Interviewer: How does a binder grip a small helical surface where a shallow greasy patch lies among charged side chains? That is the problem on the carrier domain of nonribosomal peptide synthetase atnA, from Emericella nidulans.

Target sequence: EPVTETEKAVASLWSQVLKIPYESFGLNDNFFRLGGDSISAMKLSAAARSTGMSLTVAKIFGHPTLEAMSQIAVELS

Starting nanobody: QVQLQESGGGLVQAGGSLRLSCATSTHISSLGVVAWFRQAPGKEREFVAVLSINRNFTDYANSVKNRFTISRDNAKNTVYLQMNSLKPEDTAVYYCAANRGRFFFQSPEWYPNWGQGTQVTVSS

In silico complex, binder last:
Amino acid sequence: EPVTETEKAVASLWSQVLKIPYESFGLNDNFFRLGGDSISAMKLSAAARSTGMSLTVAKIFGHPTLEAMSQIAVELS
Amino acid sequence: QVQLQESGGGLVQAGGSLRLSCATSTHISSLGVVAWFRQAPGKEREFVAVLSINRNFTDYANSVKNRFTISRDNAKNTVYLQMNSLKPEDTAVYYCAANRGRFFFQSPEWYPNWGQGTQVTVSS
Repeated sequence: EPVTETEKAVASLWSQVLKIPYESFGLNDNFFRLGGDSISAMKLSAAARSTGMSLTVAKIFGHPTLEAMSQIAVELS
Repeated sequence: QVQLQESGGGLVQAGGSLRLSCATSTHISSLGVVAWFRQAPGKEREFVAVLSINRNFTDYANSVKNRFTISRDNAKNTVYLQMNSLKPEDTAVYYCAANRGRFFFQSPEWYPNWGQGTQVTVSS
């Protein structure tokens, strides 16, 4: 279950991009096992930028769990 | 708890202008993100504009881009929405909303704090 602001923001983006309910996944879930692919990873990266978050495609592939991805997401300056 | 209060709504002819104000109960520098939404009768709240306080970043819905401007006055703890070239389709109750965090989404669910709304009516 997302707790931090960043975890909640990344979870909201996952829900939006994968078109799954926000409540249907948690911190240990994997973006790609929930139906993500390279196209949705690119959409996730673009969506993150539009909310003030830097989350590159390379980092999405390298940190595919909600928890890990949230730890490496950074605020755009 | 942040309290928000909108003002400045009213009746205006198409092509006219209005400026809405969103007064906040705390110093504006303690807010992270302020957004305007609007709701026409029978419709869901839709995103209008967003201002990131700390990043001085703004964004707008396509339907209002180049006609509406979001801004702020730190001394008055107020965020503004300047609405120019108003159209009948802009008729709605306008709400300001805030989130103390650093991320800005266009969905209403992101914002825990809302004002009461102010009616804007644009006659043809």

Designer: It has to cover the patch while finding partners for the charges. Every structure and binding effect here is computed, not measured. Numbering runs sequentially along each chain, with no antibody scheme, and each variant is built on the incumbent, the best design so far.

Interviewer: Take S107T+E109G+W110Y, in the binder's CDR3 loop. Trp110 rests on target Lys8 and Ala9, while Ser107 and Glu109 make no steady contact. Does this reduce predicted affinity?

Designer: Yes, it seems to decrease, and no reliable binding pose emerges. The smaller ring may cover the helix less well, but the mutations can't be judged separately.

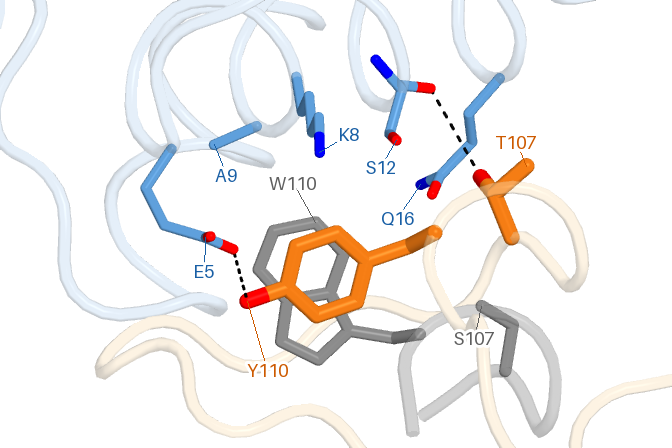
W110Y and S107T near target Glu5, Lys8, Ala9 and Ser12, with old side chains gray, new ones orange and target residues blue. Dashes in these pictures mark polar contacts in a single prediction; the description keeps to bonds found in a majority of the models.

Interviewer: In CDR2, Arg55 pairs with target Glu75 and hydrogen-bonds to the Gly52 and Leu76 backbone. In CDR3, Phe103 covers target Glu5, Thr6, Ala9, Gly52 and Met53, and Phe105 covers Ala9, Ser12, Leu13 and Thr51. Is binding better after R55L+F103L+F105V?

Designer: No, it's predicted to be worse, with the pose uncertain. Losing a charge and shrinking both hydrophobic side chains probably removes too much.

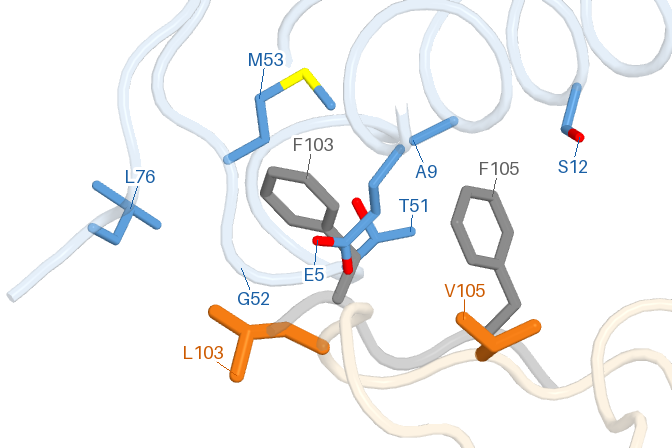
F103L and F105V, laid onto the incumbent's pose, near target Ala9, Thr51 and Met53.

Interviewer: Binder Phe104 lies on target Thr51 and Gly52, hydrogen-bonding to Thr51 backbone to backbone. Which way would R55K+F104Y+F105Y move binding, given that it also alters the Glu75 partner and the ring over Leu13?

Designer: Downward, in the prediction, with no dependable pose. Lysine keeps the charge but offers fewer hydrogen bonds, and the new hydroxyls may be costly to bury.

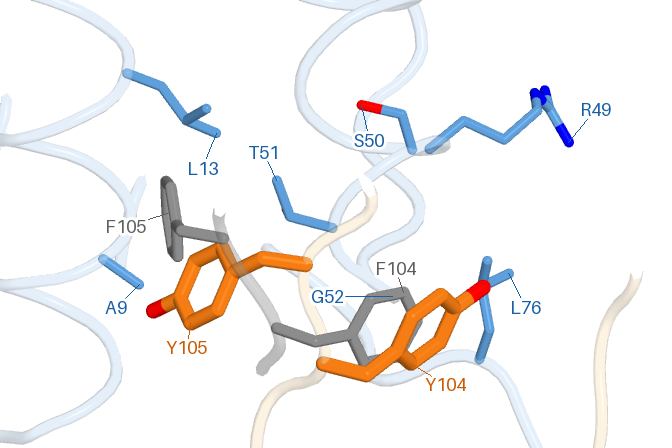
F104Y and F105Y near target Leu13, Thr51 and Gly52.

Interviewer: Binder Gly101 only grazes target Glu5. True or false: R55K+G101K+F105L, again changing the residues on target Glu75 and Leu13, would favor binding.

Designer: False; it's expected to disfavor binding, and the placement is unclear. A lysine near a glutamate sounds attractive, but the loop may need glycine's flexibility, or the other mutations may be responsible.

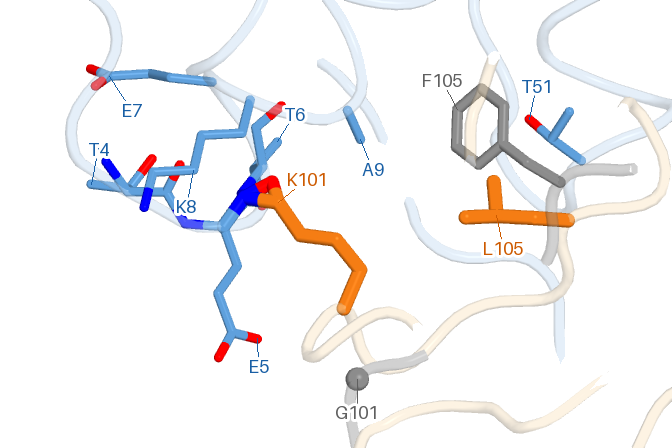
F105L and G101K near target Glu5, Ala9 and Thr51.

Interviewer: Does F104W+F105Y, enlarging the rings that flank target Thr51, reduce affinity?

Designer: Yes, predicted affinity falls, and the binder finds no convincing position. Extra bulk or polarity may fit this patch poorly.

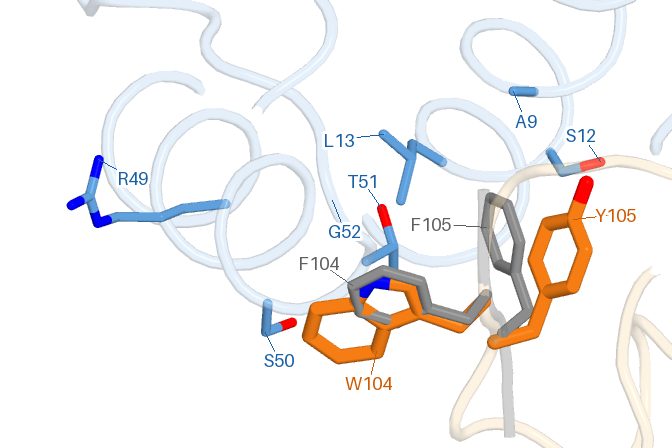
F104W and F105Y near target Leu13, Ser50, Thr51 and Gly52.

Interviewer: R55G+F104L+W110H trims the side chains meeting target Glu75, Thr51 and Lys8, respectively. Is binding better, or not?

Designer: Not. It's modelled as worse, without a trustworthy pose. Giving up a salt bridge and aromatic surface together is a plausible cause.

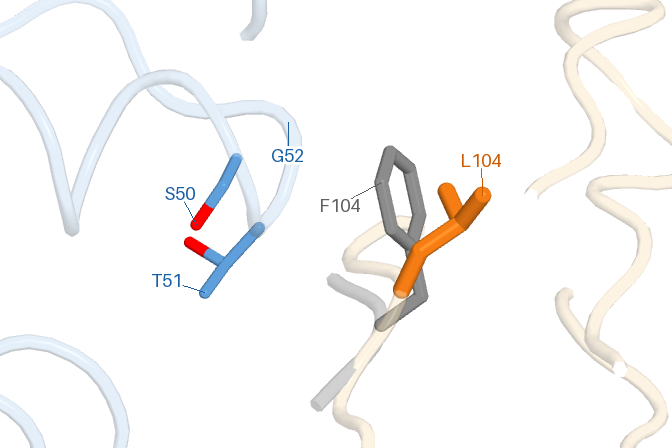
F104L, laid onto the incumbent's pose, beside target Ser50, Thr51 and Gly52.

Interviewer: Binder Asn54, Ser107 and Pro112 have no steady hold on the target. In what direction, if any, would N54R+S107T+P112D move binding?

Designer: Sharply upward, by prediction, so this becomes the incumbent. Binder Arg54 forms a salt bridge with target Glu75, and Phe103 now packs against that glutamate too. Binder Arg55 gives up its own bridge and its Gly52 contacts, while Thr107 and Asp112 make no steady contact. Arg54 may be better placed to reach the acid, though its share of the gain isn't isolated.

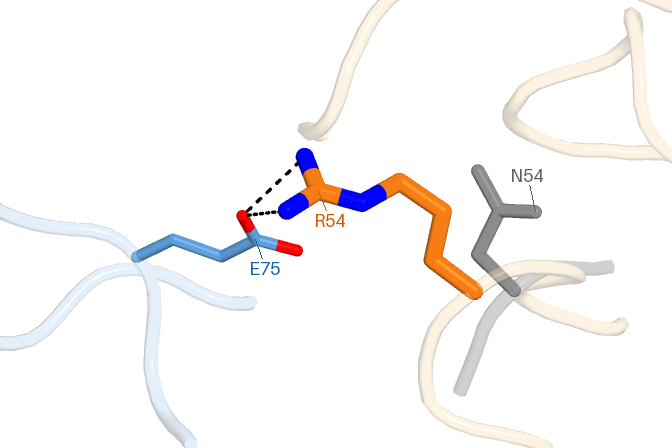
N54R beside target Glu75.

Interviewer: Binder Arg55 still hydrogen-bonds to the target's Leu76 backbone, and Phe105 still covers Ala9 and Leu13. True or false: R55Y+F105L would favor binding.

Designer: False; it's predicted to disfavor binding strongly, leaving the pose in doubt. Tyrosine removes positive charge near an acidic spot, and branched leucine may fit the patch poorly.

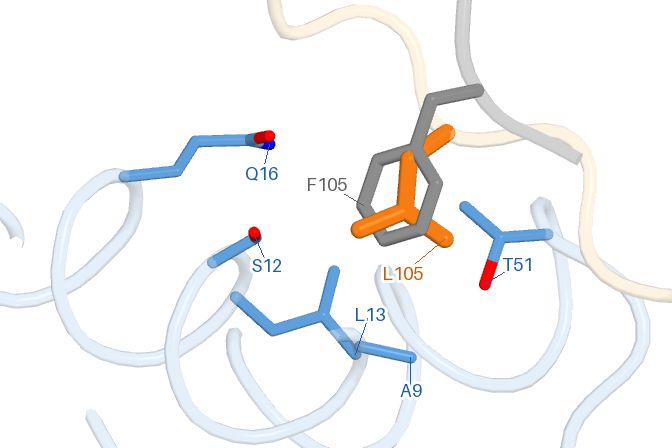
F105L near target Ala9, Ser12, Leu13 and Thr51.

Interviewer: Binder Arg102 salt-bridges target Glu5, hydrogen-bonds to Thr6 and leans on Glu75. Does R102N+F103L+W110H, which also replaces the rings on target Met53 and Lys8, reduce affinity?

Designer: Yes, computed affinity drops steeply, and no pose is credible. Asparagine is short and neutral, so it probably can't do the arginine's work.

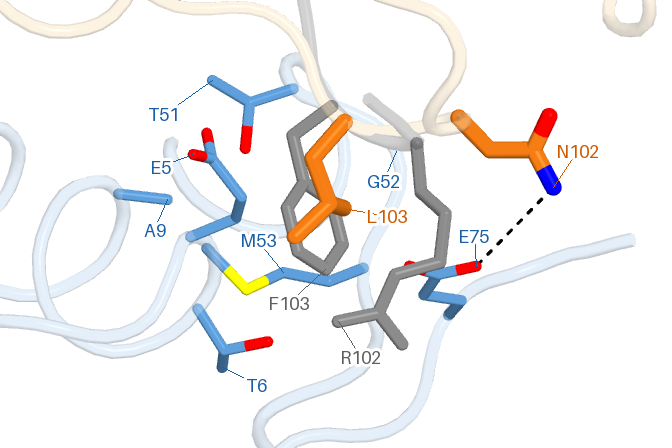
F103L and R102N near target Glu5, Thr6, Met53 and Glu75.

Interviewer: R102N+F103V changes that pair over target Glu5 and Met53 but leaves binder Trp110 alone. Is binding better?

Designer: No, it's predicted to be much worse, again with no settled pose. Keeping the tryptophan isn't enough, which suggests that the arginine, the phenylalanine or both are central.

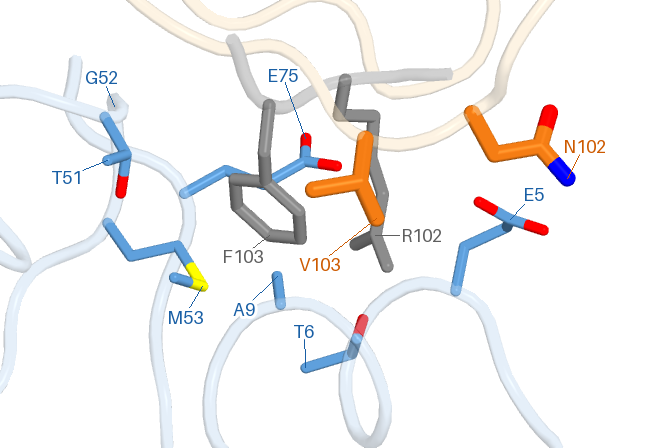
F103V and R102N near target Glu5, Ala9, Met53 and Glu75.

Interviewer: Neither Asn99 nor Glu109 in CDR3 touches the target steadily. Where would N99I+E109G take binding?

Designer: Upward, the prediction says, and both mutations join the incumbent. Neither new residue makes a steady contact, so the contacts don't explain it. Perhaps the loop's shape changes, or shedding a negative charge helps against an acidic target.

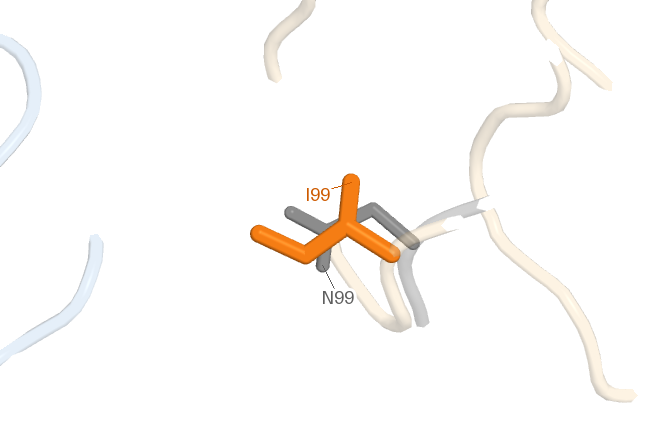
N99I, with no target residue close enough to be drawn.

Interviewer: Binder Arg102 holds target Glu5, Phe104 covers Ser50, Thr51 and Gly52, and Thr107 brushes Gln16. True or false: R102H+F104G+T107Y would favor binding.

Designer: False; a large loss is predicted, with no firm pose. Histidine is mostly uncharged, and glycine removes the ring and may loosen the backbone that pairs with target Thr51.

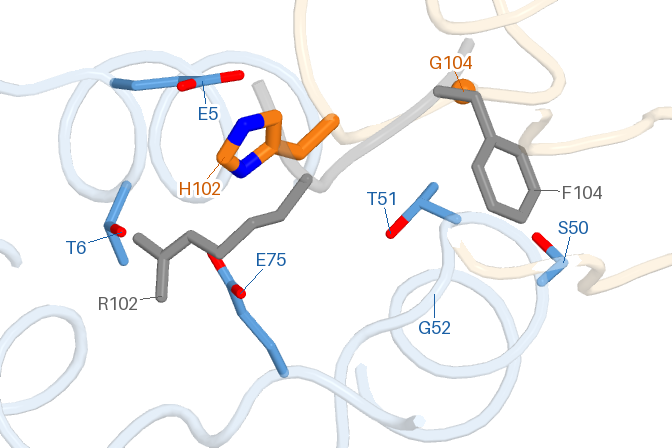
R102H and F104G near target Glu5, Thr51, Gly52 and Glu75.

Interviewer: Binder Arg54 bridges to target Glu75, Arg55 now rests on Leu76, and Phe104 sits over Thr51. Does R54L+R55M+F104S reduce affinity?

Designer: Yes, it's expected to fall a long way, and the binder can't be placed with confidence. Both CDR2 arginines vanish along with a ring, so charge pairing and packing probably both suffer.

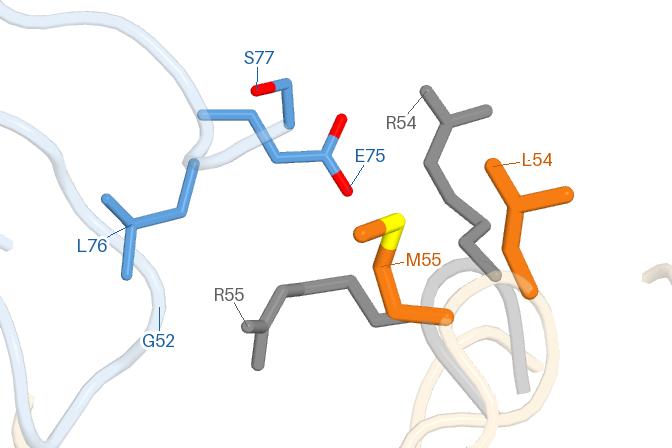
R55M and R54L, laid onto the incumbent's pose, near target Glu75 and Leu76.

Interviewer: Binder Phe105 covers target Ala9, Ser12, Leu13 and Thr51, and Trp110 lies on Lys8 and Ala9. Is binding better after F105M+W110Y?

Designer: Better, yes, as modelled, and this is the new incumbent. Met105 covers the same target residues, perhaps molding to them with its flexible chain. Tyr110 keeps the old packing, extends it to target Glu5 and hydrogen-bonds there. Binder Arg55 regains target Glu75 and Thr107 settles on Ser12 and Tyr22, though Phe103 loses Thr6 and a backbone bond to Glu5. W110Y, S107T and E109G together were predicted to hurt the starting design, so their value apparently depends on the surrounding sequence.

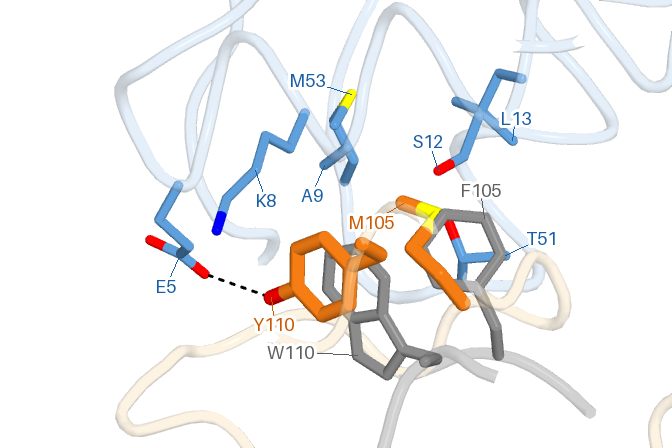
F105M and W110Y near target Glu5, Lys8, Ala9, Leu13 and Thr51.

Interviewer: Binder Phe103 now spans target Glu5, Ala9, Gly52, Met53, Val74 and Glu75. Which way would F103Y+M105V+T107S move binding, with the residues on target Leu13 and Tyr22 changing too?

Designer: Downward, by prediction. Tyr103 trades target Val74 for Thr6, Val105 no longer reaches Ser12 or Leu13, and Ser107 loses Tyr22. The shorter side chains probably leave too much of the patch uncovered.

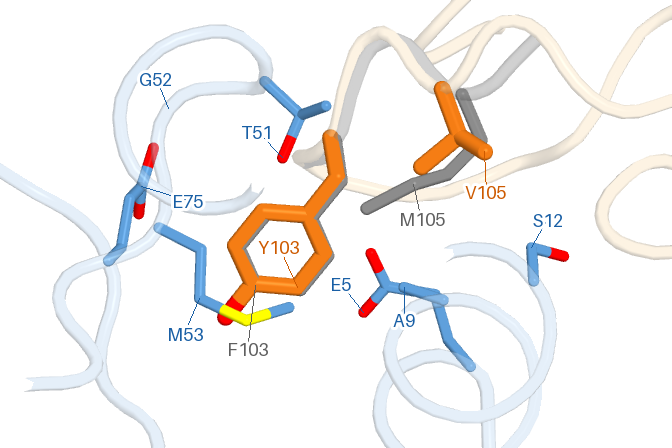
F103Y and M105V near target Ala9, Ser12, Thr51 and Met53.

Interviewer: Binder Arg102 and Tyr110 both hydrogen-bond to target Glu5. True or false: R102H+Y110M would favor binding.

Designer: False; the predicted penalty is large, and the pose becomes unreliable. Target Glu5 probably loses both its charged partner and its hydroxyl donor.

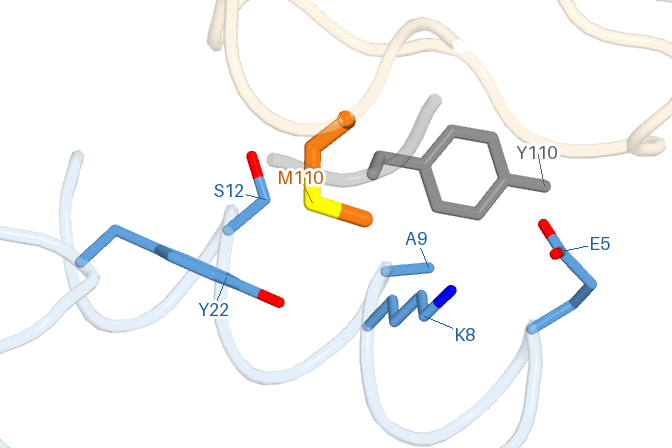
Y110M near target Glu5, Lys8, Ala9 and Tyr22.

Interviewer: R102K+F103R replaces the arginine between target Glu5 and Glu75 and the ring over Ala9 and Met53. Does it reduce affinity?

Designer: Yes, predicted affinity decreases greatly. Arg103 salt-bridges both target glutamates and keeps Met53, but loses the ring's broader packing, and Lys102 only skims those acids. Binder Arg54 also loses target Glu75, Arg55 its bond to Leu76, and Phe104 its contact with Ser50. New salt bridges apparently can't repay that disruption.

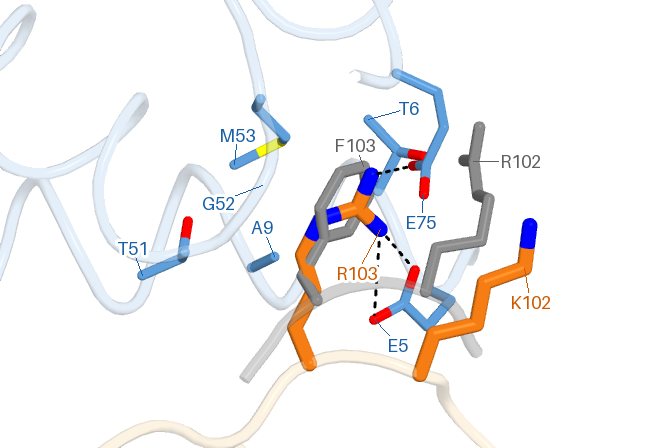
F103R and R102K near target Glu5, Met53 and Glu75.

Interviewer: Which design comes out best overall?

Designer: The one carrying N54R+N99I+F105M+S107T+E109G+W110Y+P112D, which is predicted to bind far better than the start, with a confidently modelled interface.

Final sequence: QVQLQESGGGLVQAGGSLRLSCATSTHISSLGVVAWFRQAPGKEREFVAVLSIRRNFTDYANSVKNRFTISRDNAKNTVYLQMNSLKPEDTAVYYCAAIRGRFFMQTPGYYDNWGQGTQVTVSS

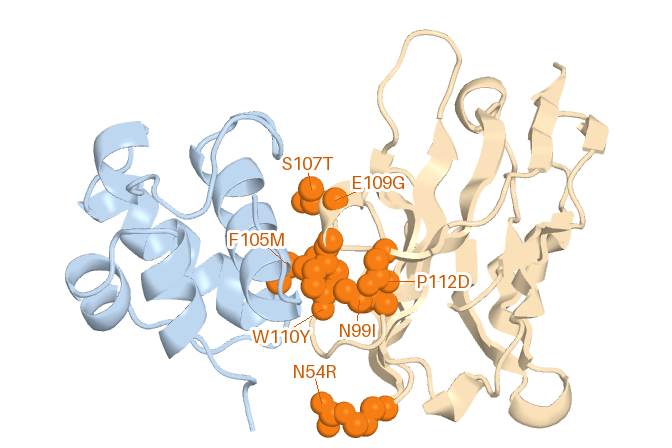
The whole final complex, with the target pale blue, the binder pale orange and side chains that differ from the start as orange spheres.

Interviewer: So what does this target want from a binder?

Designer: The predictions favor a hydrophobic center with polar partners around it. In the center, binder Phe103 covers target Ala9, Met53 and Val74, and Phe104 lies over Ser50 to Gly52 while pairing backbones with Thr51. Position 105 seems to need a nonpolar side chain that reaches target Leu13, as methionine and phenylalanine do.

Around them, binder Arg54 and Arg55 meet target Glu75, while Arg102 and Tyr110 hold Glu5. In the final model, binder Thr107 packs on target Tyr22, Gly109 hydrogen-bonds to it through the backbone, and Asp112 pairs with Lys8.

The predictions discourage replacing the arginines, even with lysine, changing the rings at 103 and 104, or putting valine, leucine or tyrosine at 105. All of these mutations come in groups, so the overall pattern is firmer than the verdict on any single residue.